Designing a minibinder against the RCK C-terminal domain of CE0595

The target was the RCK C-terminal domain of CE0595, an uncharacterized transporter from Corynebacterium efficiens.

Target sequence: LGGECDTKIEDTELVYSRFTVSNPDIVGRTVAELDPVANGFMIARIRQGDTEIVPHRDTVLNYSDRVRVVAAPGRMGEVRRFLGD

Starting binder sequence: HVSPIKLIFAAFIIIVKEDGLSKKFKKKLIKAIEKYEKNPKKALKELIKIAEKEGNKALKYALENLYGYVKSEKEKEEAERELKKLKKILER

Folding the sequences together gives this model.
Amino acid sequence: LGGECDTKIEDTELVYSRFTVSNPDIVGRTVAELDPVANGFMIARIRQGDTEIVPHRDTVLNYSDRVRVVAAPGRMGEVRRFLGD
Amino acid sequence: HVSPIKLIFAAFIIIVKEDGLSKKFKKKLIKAIEKYEKNPKKALKELIKIAEKEGNKALKYALENLYGYVKSEKEKEEAERELKKLKKILER
Repeated sequence: LGGECDTKIEDTELVYSRFTVSNPDIVGRTVAELDPVANGFMIARIRQGDTEIVPHRDTVLNYSDRVRVVAAPGRMGEVRRFLGD
Repeated sequence: HVSPIKLIFAAFIIIVKEDGLSKKFKKKLIKAIEKYEKNPKKALKELIKIAEKEGNKALKYALENLYGYVKSEKEKEEAERELKKLKKILER
């Protein structure tokens, strides 16, 4: 298992997990262009090297970005494949 | 399937807990939720303005996404419930 186990988010039915971006179809696209909500997830945090940023609509996903993703527990496999992890 | 509204609010909760928002900023958010308790669309609009003024792009992004998903009466009721939950988290 490449990613860590899912972590429950307090006061929700959702979990978060960490993935590495490597899908060439999404590299270079902005968060807005990816429309994560339509794909069943939300990006809460992005780490680029040693810098941790909080995503916004214009944030570009780069190869090797480490993303912290919120989704339903059963959706994380699909999210992993979407990101290329 | 988790609703888009719940998904976005969960990300919002993470942002709020981890960004270390100032007490003053949190107070403004709480007041907006309280003022528009019965009108989640207005509450969200006010929250977007507050986030923009504070320069918090991540919070603004999450709130704008949420605003776009709150259209039907069912979605407004769901947003009202999630905003109430958010207020409690901001208070503690």

All structures and outcomes described here were computed with a structural model and remain unverified by measurement.

The first trial combined p.Lys6Val and p.Ile89Lys. Binder Lys6 had formed a salt bridge with target Glu13, while Ile89 grazed target Asp11. Predicted affinity was essentially unchanged, and the starting design remained the running best. Lys89 paired with target Glu10 and Asp11, but Val6 gave up its bridge, so gain and loss may have cancelled.

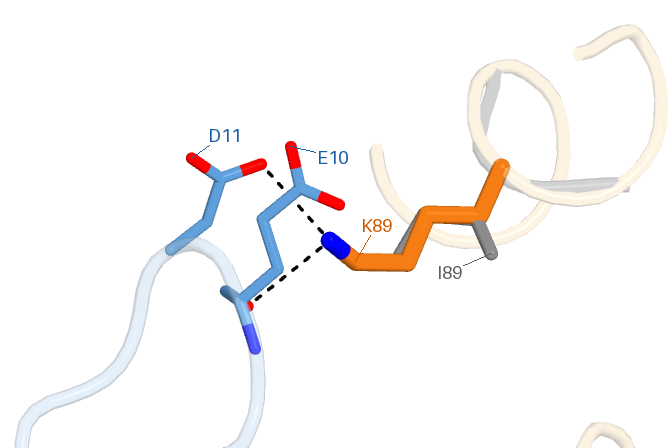
The p.Ile89Lys edit near Glu10 and Asp11, with the old binder overlaid on the new pose (old side chain gray, new orange, target residues blue). Here and below, any dashes link polar atoms that lie close in one sampled model; some don't hold up in repeat predictions, and the text doesn't count them.

Next came p.Leu7Tyr and p.Ile89Gln. Leu7, in the binder's first helix, lay against target Val37, Gly40, Phe41 and Val70. The variant was predicted to bind more weakly and was dropped. It could not be placed reliably on the target, so crowding by the larger tyrosine was only a possible explanation.

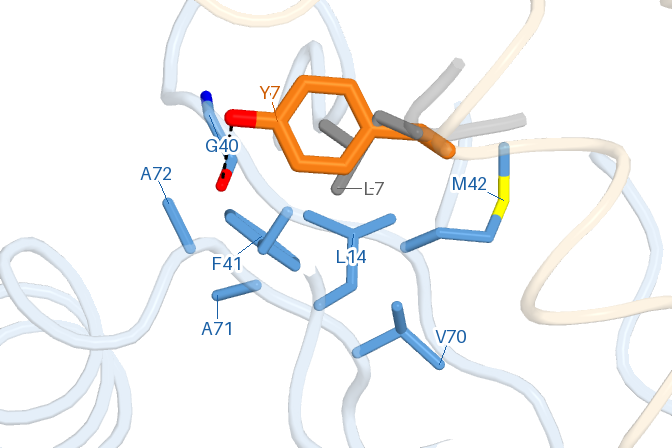
The p.Leu7Tyr edit among target Gly40, Phe41, Met42 and Val70.

The third trial made p.Ala58Asp and p.Tyr61Asp in the binder's fourth helix. Ala58 had touched target Val54, and Tyr61 target Val31, Met42, His56 and Arg57. Predicted affinity rose sharply, making this the running best. Both aspartates contacted target Val54, Asp58 formed a salt bridge with target Arg45, and binder Asn65 gained a hydrogen bond to the backbone of target Pro55. Charge pairing probably helped, and removing the bulky ring may have let the helix settle, but the edits were not tested separately.

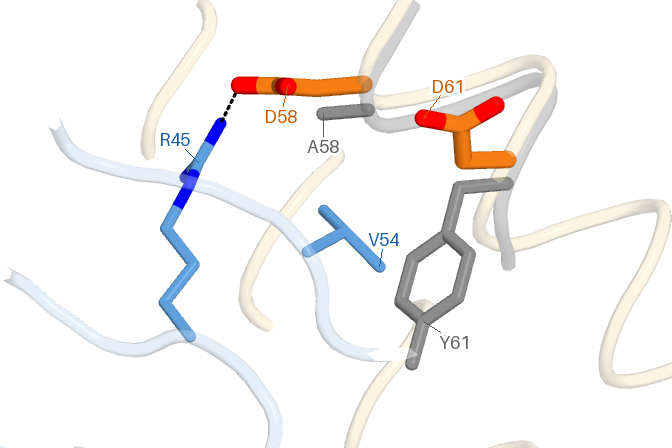
The p.Ala58Asp and p.Tyr61Asp edits near target Arg45 and Val54, with the old binder overlaid on the new pose.

The edits p.Pro4Ala and p.Ile14Val trimmed the first helix, where Pro4 met target Val37 and Ile14 met target Ile9 and Tyr16. This design came out ahead in the prediction, and both edits were carried forward. The smaller residues preserved those contacts, Val14 added target Ala44, and binder Leu7 and Tyr69 reached target Met42, suggesting a closer fit.

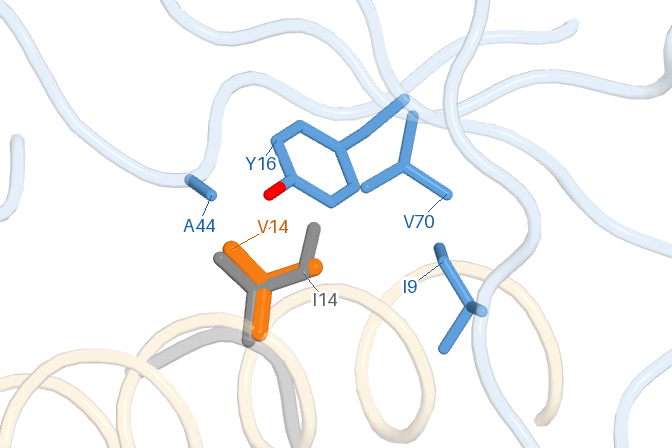
The p.Ile14Val edit beside target Ile9, Tyr16 and Ala44.

In the fifth trial, p.Ala4Pro and p.Ala58Asp's reversal, p.Asp58Ala, restored starting residues where Ala4 touched target Val37 and Asp58 bridged to target Arg45. Predicted affinity fell, and neither edit was kept. Pro4 still met the valine, but Ala58 only brushed the arginine, making the lost salt bridge a likely cost.

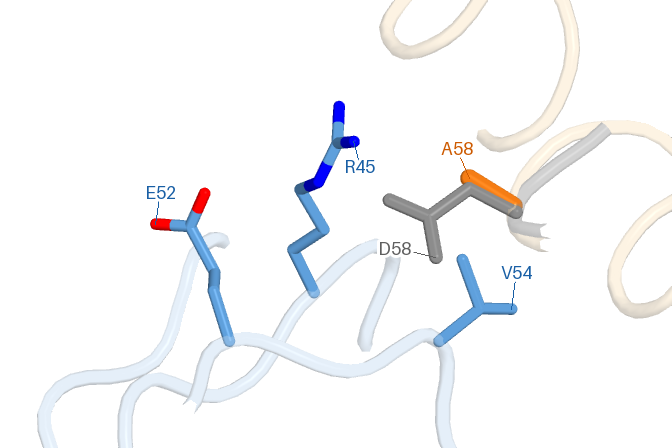
The p.Asp58Ala edit near target Arg45, Glu52 and Val54.

The sixth trial paired p.Lys17Arg with p.Asn65Leu. Binder Lys17 had bridged to target Glu10, and Asn65 had bonded to the backbone of target Pro55. The pair was computed to be unfavorable and was discarded. Arg17 retained the bridge, whereas Leu65, whose side chain cannot form hydrogen bonds, merely skimmed target Met42 and seemed the likelier cause.

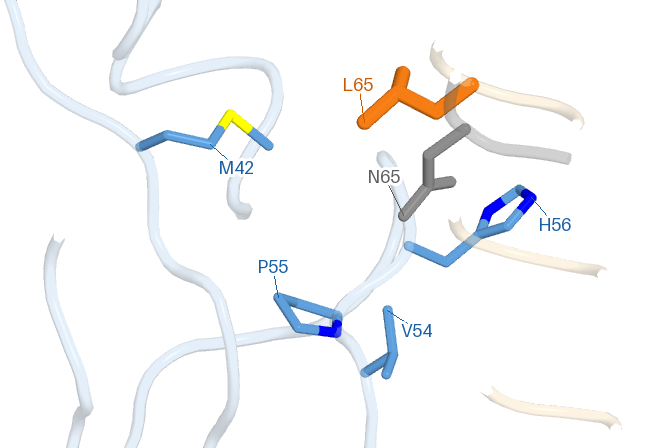
The p.Asn65Leu edit near target Met42 and Pro55.

Then p.Asp58Ala, at the bridge to target Arg45, was combined with p.Leu86Phe, at a position without lasting target contact. The result was expected to be a weaker binder, so the running best stood. Phe86 also stayed off the target, again pointing to the missing charge pair.

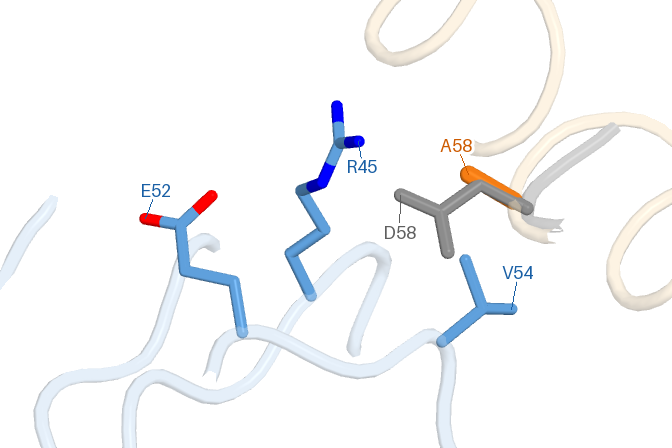
The p.Asp58Ala edit with target Arg45 and Val54.

The eighth trial introduced p.Phe25Val in the second helix and p.Lys88Arg in the fifth. Neither old residue touched the target consistently. Predicted affinity rose slightly, and both edits entered the running best. Val25 remained out of contact, but Arg88 formed a salt bridge with Asp11 in an acidic target loop, perhaps helped by arginine's longer reach and broader charged group.

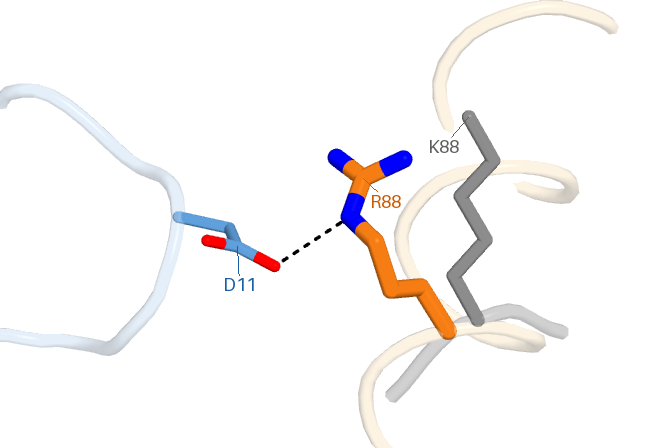
The p.Lys88Arg edit beside target Asp11.

With p.Ala11Tyr and p.Ile13Tyr, the ninth trial returned to the first helix. Ala11 had rested on target Met42 and Ala44, and Ile13 on target Ile9. The variant came out far behind in the prediction and was rejected. Tyr11 additionally reached target Ile43 and Val54, and Tyr13 target Thr12, yet binder Ala4, Val14 and Ile15 lost contacts. The rings may have propped the helix away from the target's strands.

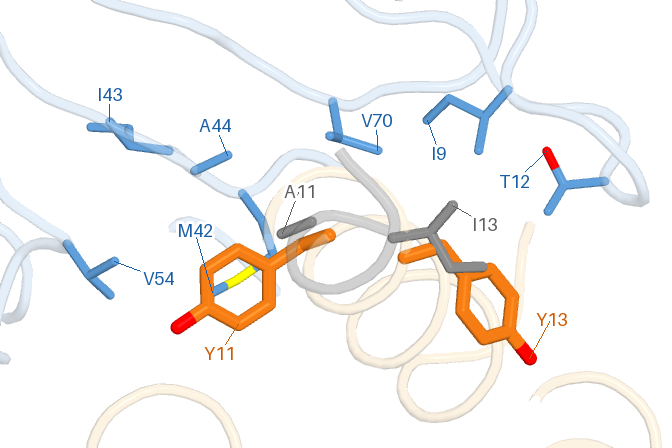
The p.Ala11Tyr and p.Ile13Tyr edits among target Ile9, Thr12, Met42 and Ala44.

The tenth trial made p.Val14Phe and p.Lys57Glu. Binder Val14 sat against target Ile9, Tyr16 and Ala44, while Lys57 had no stable partner on the target. Binding was predicted to weaken, and the edits were set aside. Phe14 kept the same neighbors and Glu57 engaged none, but binder Leu7 and Ile8 lost target Met42, as though the ring had shifted the helix.

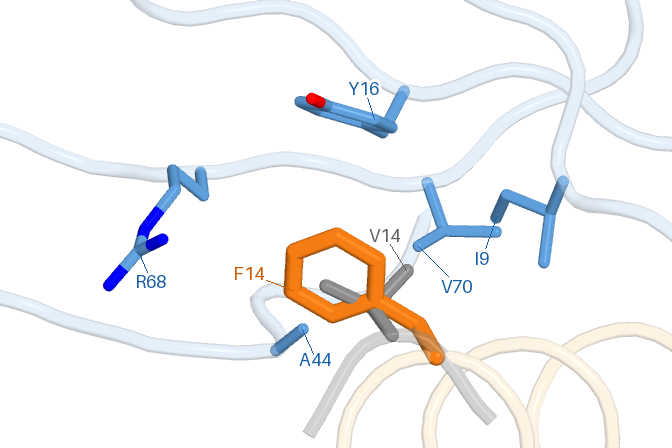
The p.Val14Phe edit beside target Ile9, Tyr16 and Ala44.

Next, p.Ala11Trp replaced the alanine facing target Met42 and Ala44, and p.Tyr69Val the tyrosine covering target Val37 and Met42. Predicted affinity fell steeply, leaving the running best in place. Trp11 hydrogen-bonded to the backbone of target Ala44, but Val69 fell out of contact, and binder Ala4, Leu7 and Val14 lost partners. The resemblance to the Tyr11 variant suggested little room at position 11, although both variants carried a second edit.

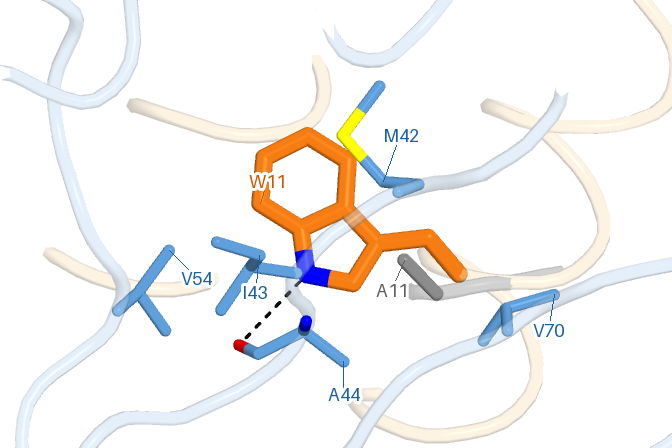
The p.Ala11Trp edit among target Met42, Ala44 and Val54.

The twelfth trial joined p.Val14Ile, facing target Ile9, Tyr16 and Ala44, with p.Asp58Ala, facing target Arg45 and Val54. It was computed to be slightly unfavorable and was not retained. Ile14 exchanged target Ala44 for Val70, and Ala58 again lacked the salt bridge. The contacts did not explain why the penalty was milder than in the earlier p.Asp58Ala trials.

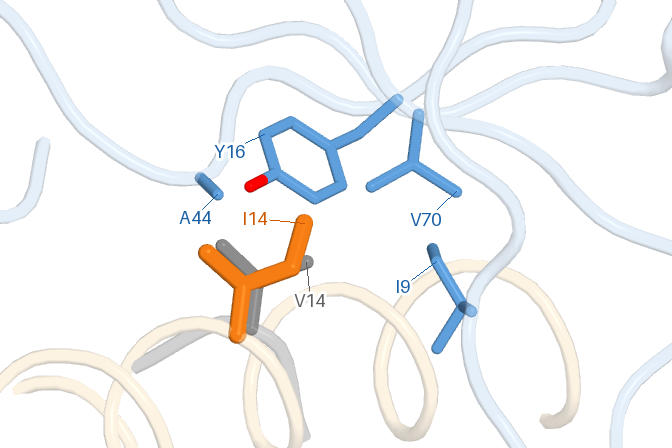
The p.Val14Ile edit near target Tyr16, Ala44 and Val70.

The edits p.Glu18Met and p.Ile89His followed. Binder Glu18 had formed salt bridges with target Arg18, Arg45 and Arg68, and Ile89 had leaned on target Asp11. This variant was predicted to bind more weakly and was dropped. His89 hydrogen-bonded to the backbone of target Glu10, but binder Lys17 lost its bridge there and Met18 found no lasting partner. Removing an acid from the arginine cluster probably outweighed the new bond.

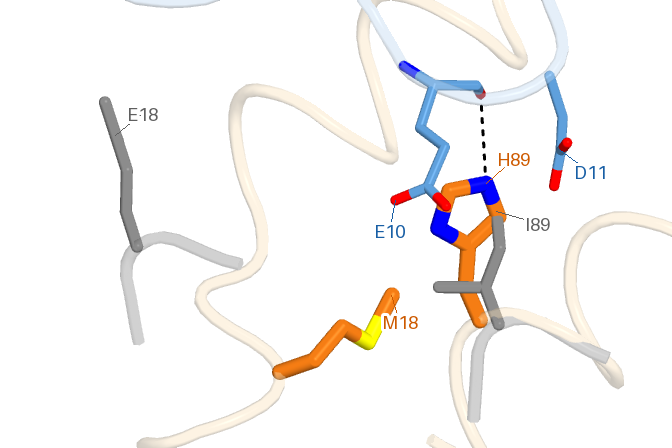
The p.Glu18Met and p.Ile89His edits with target Glu10 and Asp11, the old binder overlaid on the new pose.

The fourteenth trial tested p.Asp19Leu and p.Glu77Arg. Binder Asp19 had bridged to target Arg45, while Glu77 made no persistent target contact. Predicted affinity held about level, and the running best was retained. Neither new residue engaged the target. The lost bridge may have been dispensable because binder Glu18 and Asp58 already paired with that arginine.

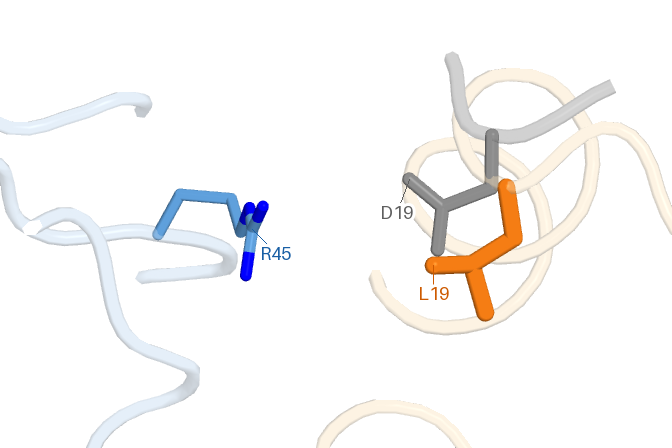
The p.Asp19Leu edit beside target Arg45.

In the fifteenth trial, p.Ala4Phe and p.Ile8Phe replaced residues touching target Val37 and Met42, respectively. The design was expected to be a much weaker binder and was rejected. Both rings contacted target Met42, while binder Leu7 and Ala11 lost it and Val14 lost target Ala44. The added bulk seemingly displaced the packing further along the helix.

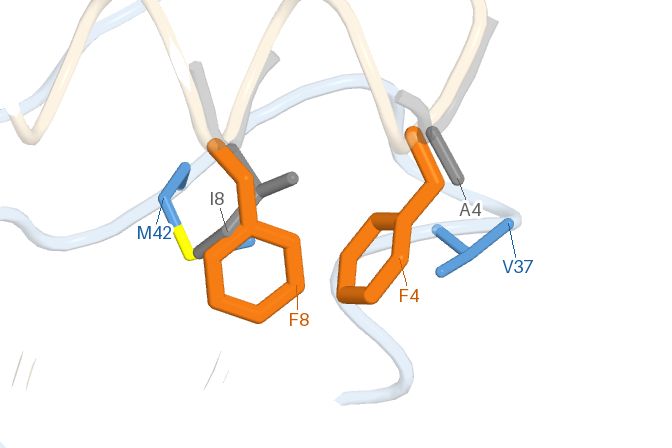
The p.Ala4Phe and p.Ile8Phe edits near target Val37 and Met42.

The overall best design, from the eighth trial, carried p.Pro4Ala, p.Ile14Val, p.Phe25Val, p.Ala58Asp, p.Tyr61Asp and p.Lys88Arg. It was predicted to bind far more tightly than the starting design.

Final binder sequence: HVSAIKLIFAAFIVIVKEDGLSKKVKKKLIKAIEKYEKNPKKALKELIKIAEKEGNKDLKDALENLYGYVKSEKEKEEAERELKKLKRILER

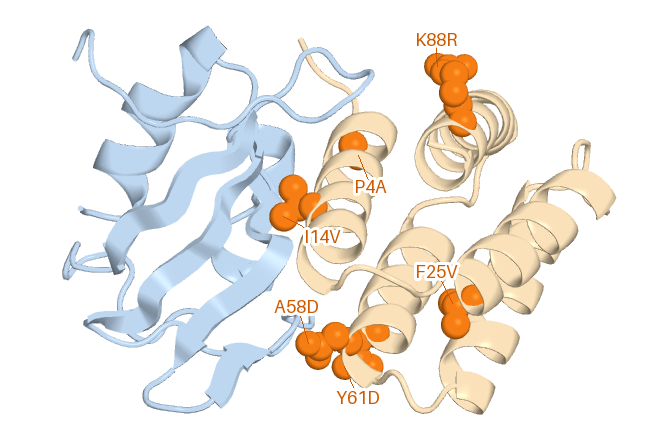
The final complex, with the target pale blue, the binder pale orange and side chains that differ from the start as orange spheres.

The predictions favored a binder whose first helix presented compact nonpolar side chains (Ala4, Leu7, Ile8, Ala11 and Val14) to the target surface around Val37, Met42, Ala44 and Tyr16. Around that core they favored complementary polar groups: binder Glu18 and Asp58 against the target's arginines, Lys17 and Arg88 against its acidic loop, and Asn65 at its Pro55 backbone. Binder Asp61 was favored in combination with Asp58, whereas Asp19 appeared replaceable. The predictions argued against removing the acids at binder positions 18 and 58, and against aromatic rings along the first helix's contact face, since every variant that added one came out behind, even when the ring made new contacts.